Biochemist: The target is Cmr5, a bacterial CRISPR type III-B protein: MRTLDQIRAEFAWKRISEHAATLLAEAQRQDEKKAEKQAAKEFEKYAKLAKGVPALVMSNGLLQTLAFLEAKGQKNPEHARLLEDIRSWLVGRDALVLPAQTHNFQQAMTALVGMDTLSYQRATEETQAILRWIRQLADTL

The starting nanobody, numbered sequentially, is: QVQLVESGGGLVQAGGSLRLSCAASGFTYPILIDAWYRQAPGKEREWVAAINRIKVTTKYADSVKGRFTISRDNAKNTVYLQMNSLKPEDTAVYYCYVQDVGQYWGQGTQVTVSA

Predicted complex (target, then binder):
């Protein structure tokens, strides 16, 4: 039986590794000679974003942070990916924060806005917990 | 099914050279990391060299810097370890390690360096 923190680490590692592999595969299809350099450049954007988002949650709160990621994600794939990683964790059966049928940003916001204080504080704490792993593991990949 | 096939090990006198090869097949995702590890008798497995394709770095353990070179041939999906100026303390079983989303180890190849 594993601790929740071990499960968070496994989830973060898998999401980060899949993202890096996807970026490399996409770059290889465009220009095989420059693929690694291009994928590295794109992955660095995600890693830098992940370093800053925990502080943004602390200063602006969970709802504003998710809205920021959604808005930026319209033109910035790394913002969209990080939001997807957070939502995927919070929807999962291990976190038990969001309903399983929460498939998009609008549904996530509706659920979060409707929470009582304790549930919202738990959602914020769980988001910080997964972001700690995402930040650290994206930096070390 | 993922397979790693190591070759190139053997017996060599101190000061000599060997080139290890690790042919990889069966991967669904692009490889992110290629590495070599080694394990001497009675010791823990230790990292030797690695290529990180997403960070675009090549790194070596201090004990082998300047003597060993890791490289790859993407067309053959093969990673190499060129080992020069071999010393008796380089004697070990050498393991290929490859990572895509999963982590995979070769069965090992023996390198023995005689004094």
């Amino acid at each position: 039986m594993r601790t929740l923190d071990q499960i968070r680490a496994e989830f973060a590692w898998k999401r980060i590794s899949e993202h890096a592999a996807t970026l490399l595969a996409e770059a290889q299809r465009q220009d095989e000679k420059k693929a690694e350099k291009q994928a590295a450049k794109e992955f660095e954007k995600y890693a830098k974003l992940a370093k800053g988002v925990p502080a943004l949650v602390m200063s602006n709160g969970l709802l504003q942070t998710l809205a920021f990621l959604e808005a930026k994600g319209q033109k910035n794939p790394e913002h969209a990916r990080l939001l997807e990683d957070i939502r995927s964790w919070l929807v999962g059966r291990d976190a038990l924060v969001l309903p399983a049928q929460t498939h998009n940003f609008q549904q996530a916001m509706t659920a979060l806005v409707g929470m009582d204080t304790l549930s919202y504080q738990r959602a914020t704490e769980e988001t910080q917990a997964i972001l700690r792993w995402i930040r650290q593991l994206a930096d070390t990949l | 099914q993922v397979q790693l096939v190591e070759s190139g090990g053997g017996l060599v006198q101190a000061g000599g050279s060997l080139r290890l090869s690790c042919a990889a097949s069966g991967f669904t995702y692009p490889i992110l990391i290629d590495a070599w590890y080694r394990q001497a008798p009675g010791k823990e497995r230790e990292w030797v060299a690695a290529i990180n394709r997403i960070k675009v770095t090549t790194k070596y353990a201090d004990s082998v810097k300047g003597r060993f070179t890791i490289s790859r041939d993407n067309a053959k999906n093969t990673v190499y370890l060129q080992m020069n100026s071999l010393k008796p303390e380089d004697t070990a079983v050498y393991y290929c390690y490859v990572q895509d989303v999963g982590q995979y180890w070769g069965q090992g190849t023996q390198v023995t360096v005689s004094a």

Where does it sit?

Structural biologist: Every structure and outcome here is computed, not measured. CDR1 lies on a target helix around Ala20, Ala21, Leu24 and Ala25, with CDR3 beside Ser17 and Glu18. CDR2 reaches the target's Glu36, Ala39, Phe43 and C-terminal Leu141.

Biochemist: Take p.Pro30Val in CDR1, where the proline rests on the target's Ala21, Leu24 and Ala25.

Structural biologist: Predicted binding is improved, making this the reference, our best so far. Valine keeps Leu24 and Ala25, while the binder's Tyr29, Leu32 and Arg53 gain contact with the target's Glu18, Ser17 and Leu24, respectively. Releasing proline's backbone constraint may let the loop settle.

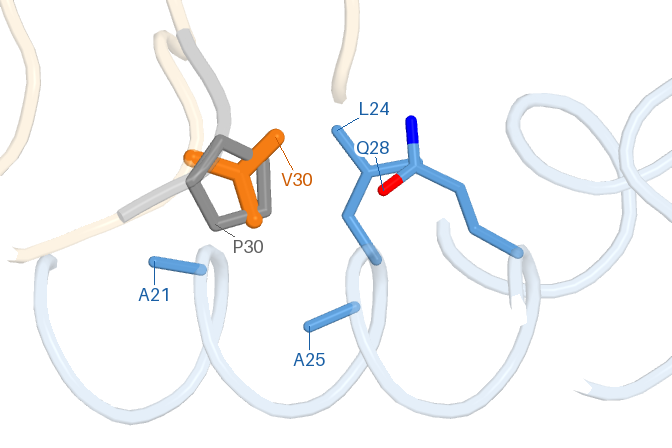
p.Pro30Val near Ala21, Leu24 and Ala25, with the old side chain gray, the new orange and target residues blue. In every panel, a dashed line is a polar contact in that particular model; some don't hold up in repeat predictions, and the text doesn't count them.

Biochemist: And p.Val101Ala? This CDR3 valine touches the target's Lys14, Ser17 and Glu18.

Structural biologist: That is expected to be a weaker binder. Alanine reaches only Glu18, probably being too short to cover the patch.

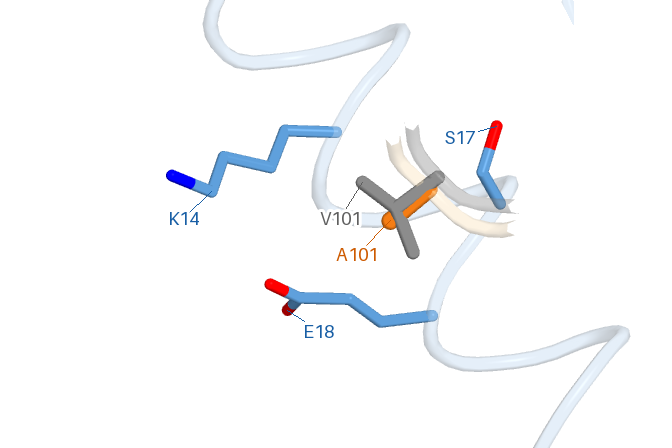
p.Val101Ala beside Lys14, Ser17 and Glu18.

Biochemist: What about p.Leu32Trp, where the CDR1 leucine lies against the target's Ser17, Ala20 and Ala21?

Structural biologist: It is predicted to bind far more weakly, and no reliable complex emerges. Those small residues let the helix come close, perhaps too close for an indole.

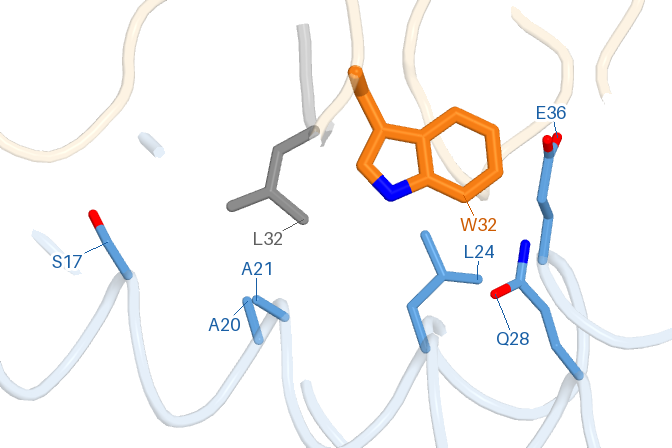
p.Leu32Trp overlaid on the earlier pose, near Ser17, Ala20 and Ala21.

Biochemist: Consider p.Val30Asn, replacing the valine on the target's Leu24 and Ala25.

Structural biologist: Predicted binding is sharply reduced, and the placement is uncertain. An amide likely pays to shed water against nonpolar side chains that offer no hydrogen bonds.

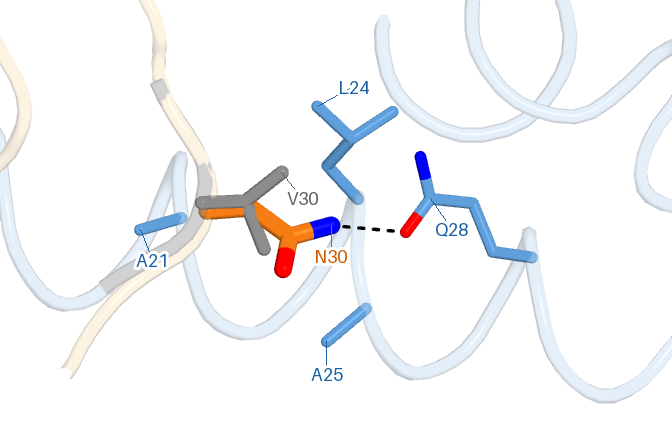
p.Val30Asn beside Leu24 and Ala25.

Biochemist: How about p.Val101Asp, at the valine contacting the target's Lys14, Ser17 and Glu18?

Structural biologist: It is expected to hurt badly, leaving no dependable binding mode. Aspartate presumably gives up nonpolar contact and repels Glu18, despite the nearby lysine.

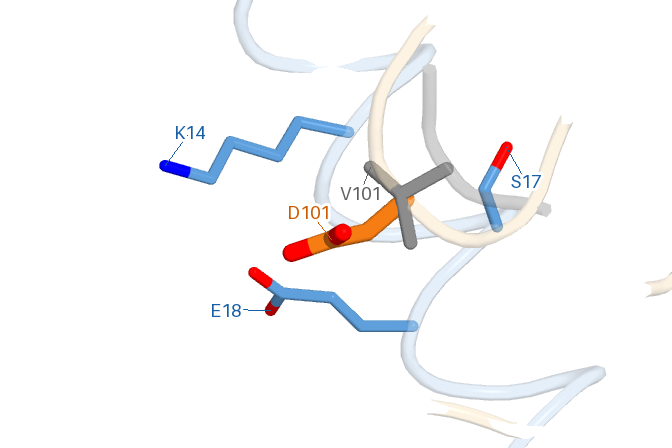
p.Val101Asp beside Lys14, Ser17 and Glu18.

Biochemist: Now p.Leu32Thr, changing the leucine over the target's Ser17, Ala20 and Ala21.

Structural biologist: Predicted binding is greatly reduced, without a convincing arrangement. Threonine is shorter and more polar, so with tryptophan it suggests a need for a nonpolar group of just leucine's size.

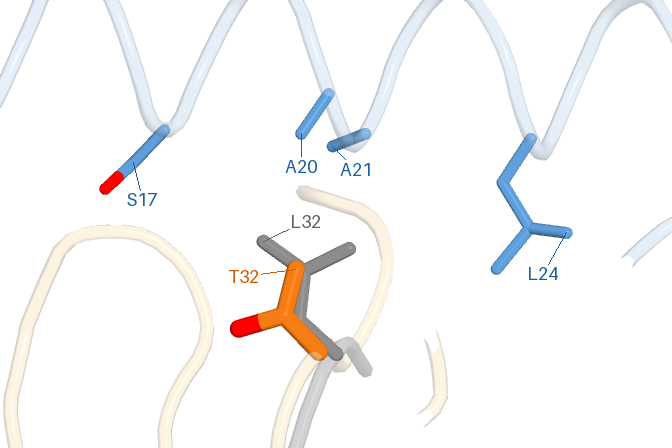
p.Leu32Thr overlaid on the earlier pose, near Ser17, Ala20 and Ala21.

Biochemist: In CDR2, p.Arg53Tyr replaces an arginine that leans on the target's Leu24 and Glu36 and forms a salt bridge with the latter.

Structural biologist: This is predicted to impair binding severely, and the docking becomes doubtful. A rigid, neutral ring cannot supply the charge pairing, which may be the cause.

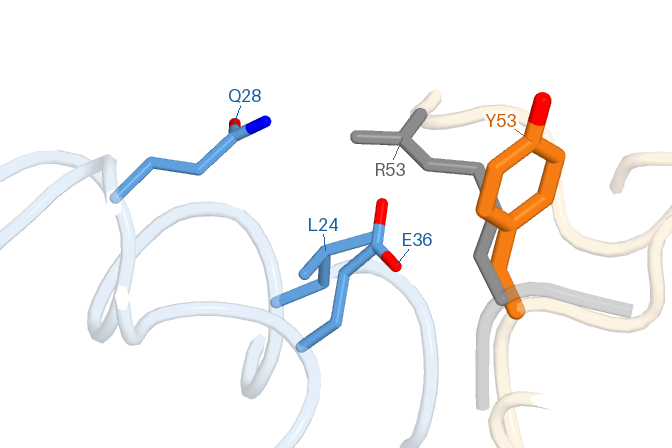
p.Arg53Tyr overlaid on the earlier pose, near Leu24, Gln28 and Glu36.

Biochemist: What of p.Val30Phe + p.Ile54Leu? Val30 meets the target's Leu24 and Ala25; Ile54, in CDR2, nestles among its Ala20, Ala39, Phe43 and Leu141.

Structural biologist: The pair is expected to be a much weaker binder, with no trustworthy structure. Phenylalanine might crowd the helix, but this step cannot separate the replacements.

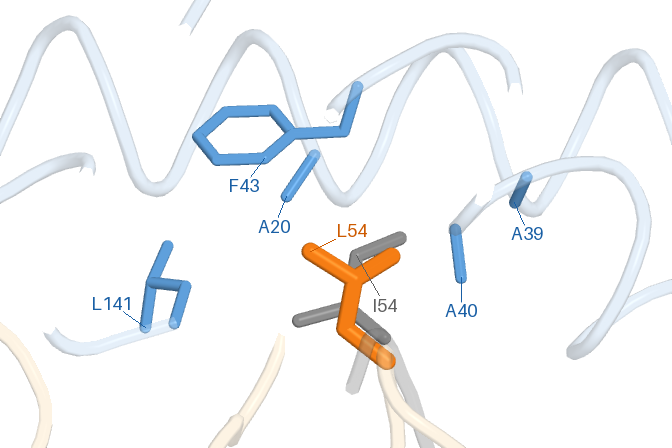
p.Ile54Leu among Ala20, Ala39, Phe43 and Leu141.

Biochemist: And p.Asn52Lys + p.Ile54Leu? Asn52 hydrogen-bonds to the target's Leu141 backbone, and Ile54 occupies that same nonpolar pocket.

Structural biologist: This variant is predicted to bind more tightly, and both replacements enter the reference. Lys52 bonds to the target's Thr140 backbone, and Leu54 keeps Ala20, Ala39 and Phe43. Binder Arg53 gains a hydrogen bond to Gln28, and the Val101 backbone gains one to Trp13. Neither replacement can claim sole credit, though leucine's fit here points to phenylalanine as the previous step's problem.

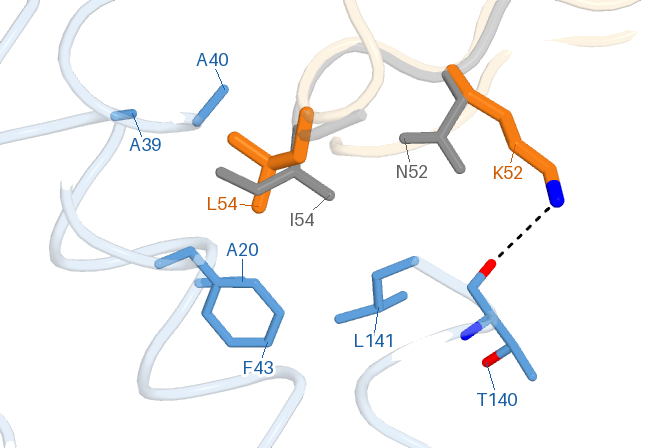
p.Asn52Lys + p.Ile54Leu near Ala20, Ala39, Phe43 and Thr140.

Biochemist: Take p.Val30Pro + p.Ile33Gly. Val30 now touches the target's Ala21, Leu24 and Ala25, while Ile33 only grazes Leu141.

Structural biologist: Predicted binding is much reduced. Proline keeps those partners, but glycine has no stable contact. The binder's Tyr29, Arg53 and Val56 lose their links to Glu18, Gln28 and Glu36, respectively, although its Asn74 gains a hydrogen bond to Glu36. Proline already trailed valine, and glycine may loosen the loop; their shares are unclear.

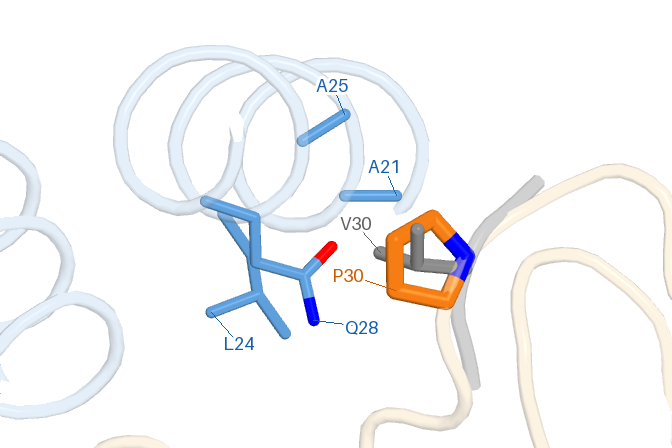
p.Val30Pro beside Ala21, Leu24 and Ala25.

Biochemist: What does p.Leu32Phe do, given leucine's contacts with the target's Ser17, Ala20 and Ala21?

Structural biologist: It is expected to hurt considerably. The ring keeps Ser17 and Ala20 but trades Ala21 for Leu141, and binder Arg53 loses its bond to Gln28. Shape seems to matter here, beyond being hydrophobic.

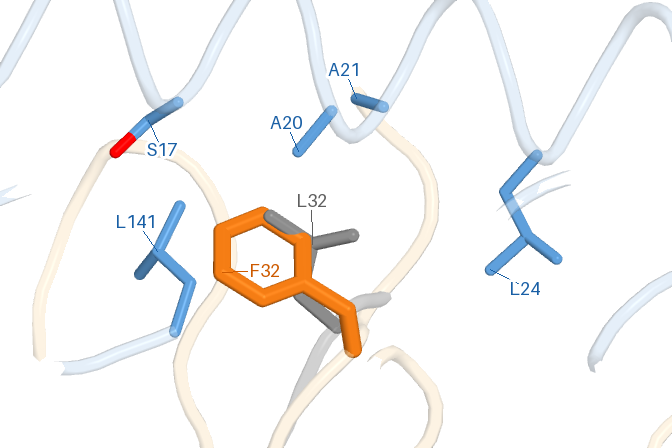
p.Leu32Phe near Ser17, Ala20, Ala21 and Leu141.

Biochemist: Then p.Lys55Arg in CDR2? The lysine hydrogen-bonds to the target's Asp139 backbone and lies along Leu141.

Structural biologist: Predicted binding is essentially unchanged, so lysine stays. Arginine keeps both interactions and adds a bond to the target's Ala138 backbone, while binder Arg53 loses Gln28. Either long, positive donor appears suitable.

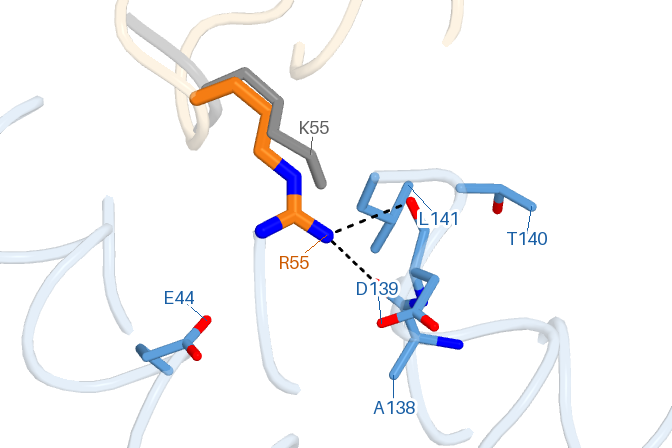
p.Lys55Arg beside Ala138, Asp139 and Leu141.

Biochemist: Consider p.Arg53Asn, at the arginine engaging the target's Leu24, Gln28 and Glu36.

Structural biologist: It is predicted to bind more weakly. Asparagine merely brushes Leu24. Binder Leu54 shifts from Ala20 to Ala40, and Lys55 lets go of Asp139 and Leu141. Arginine's reach and charge may hold the whole loop in place.

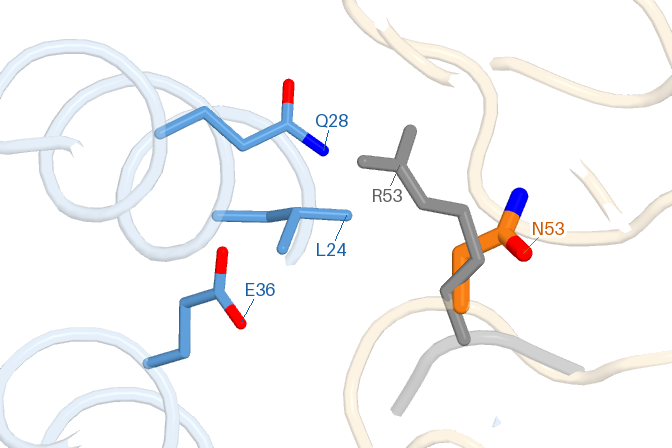
p.Arg53Asn near Leu24, Gln28 and Glu36.

Biochemist: And p.Lys55Met, where lysine contacts the target's Asp139 backbone and Leu141?

Structural biologist: That is predicted to impair binding. Methionine retains Leu141 but cannot donate the hydrogen bond. Binder Arg53 loses Gln28 too, but that also happens with arginine at 55, so the missing donor or charge is the likelier cause.

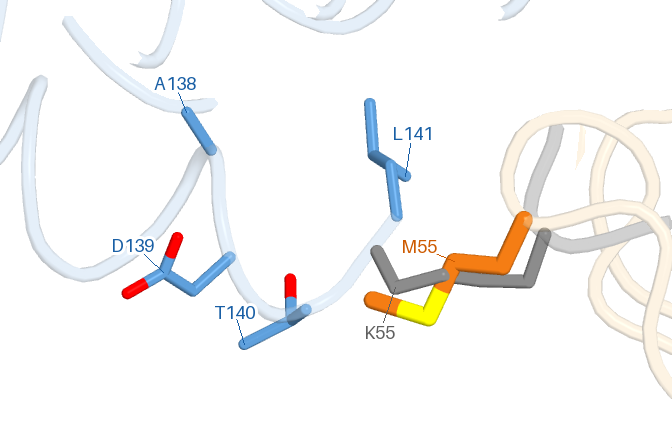
p.Lys55Met beside Asp139 and Leu141.

Biochemist: What about p.Val30Ile + p.Leu32Phe? Val30 covers the target's Ala21, Leu24 and Ala25, and Leu32 its Ser17, Ala20 and Ala21.

Structural biologist: Together they are expected to hurt greatly. Isoleucine loses Ala21; phenylalanine keeps leucine's partners and adds Leu141, so the contacts explain little. Phenylalanine alone carries a large predicted penalty, leaving isoleucine's effect unknown.

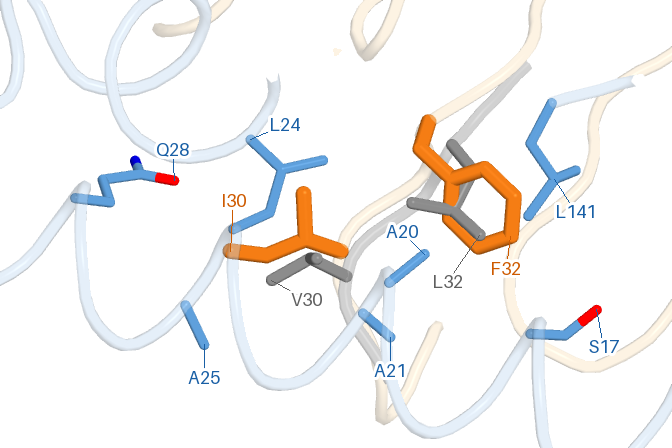
p.Val30Ile + p.Leu32Phe near Ser17, Ala20, Ala21, Leu24 and Ala25.

Biochemist: In CDR3, p.Asp100Ser changes an aspartate that scarcely reaches the target's Ser17.

Structural biologist: This is expected to be a stronger binder and becomes the reference. Serine is equally peripheral, and binder Val101 loses its Lys14 contact and Trp13 hydrogen bond, so the contacts don't explain the gain. Removing negative charge in the vicinity of Glu18 might contribute.

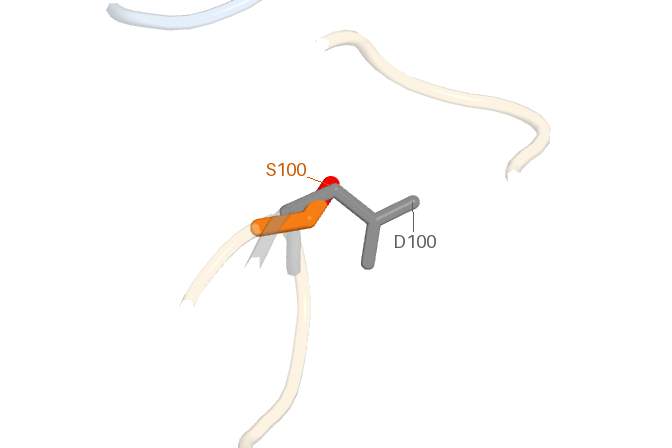
p.Asp100Ser, with no target residue close enough to draw.

Biochemist: And p.Val30Ser, at the valine against the target's Ala21, Leu24 and Ala25?

Structural biologist: Predicted binding is reduced. Serine keeps Ala21 and Leu24 but loses Ala25, while binder Asn74 gains a hydrogen bond to Glu36. As with asparagine, a polar group probably suits this nonpolar surface poorly.

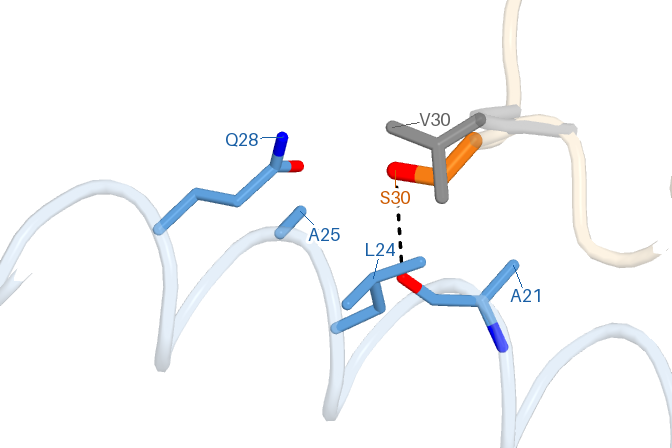
p.Val30Ser beside Ala21, Leu24 and Ala25.

Biochemist: Which design is best overall?

Structural biologist: The one carrying p.Pro30Val + p.Asn52Lys + p.Ile54Leu + p.Asp100Ser. It has a confidently modelled interface and is predicted to bind far more tightly than the start: QVQLVESGGGLVQAGGSLRLSCAASGFTYVILIDAWYRQAPGKEREWVAAIKRLKVTTKYADSVKGRFTISRDNAKNTVYLQMNSLKPEDTAVYYCYVQSVGQYWGQGTQVTVSA

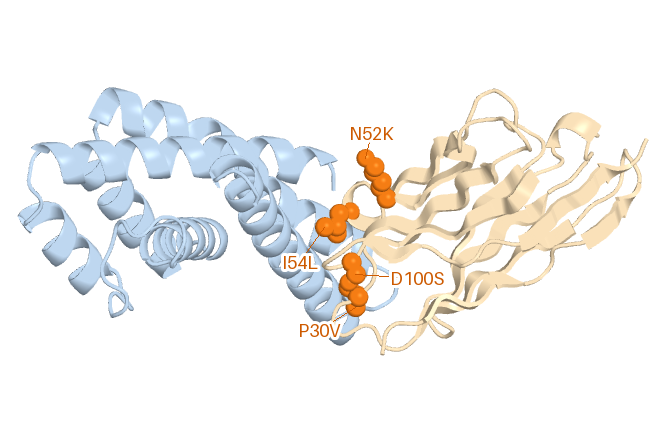
The final complex, target pale blue and binder pale orange, with side chains that differ from the start as orange spheres.

Biochemist: So what does this target want from a binder?

Structural biologist: The predictions favor closely fitted aliphatic side chains on its helices: Val30 on the target's Ala21, Leu24 and Ala25, Leu32 over Ser17, Ala20 and Ala21, and Val101 against Ser17 and Glu18. Leu54 sits by the target's Ala39 and Phe43 and Lys52 bonds to the Thr140 backbone, though these improve the prediction only as a tested pair.

They also favor long, positive side chains in CDR2: Arg53 for the target's Glu36 and Gln28, and lysine or arginine at 55 for the Asp139 backbone. At binder position 100, serine is preferred to aspartate. They argue against proline or polar residues at 30, aromatic rings or threonine at 32, alanine or aspartate at 101, and giving up the positive charge at 53 or 55.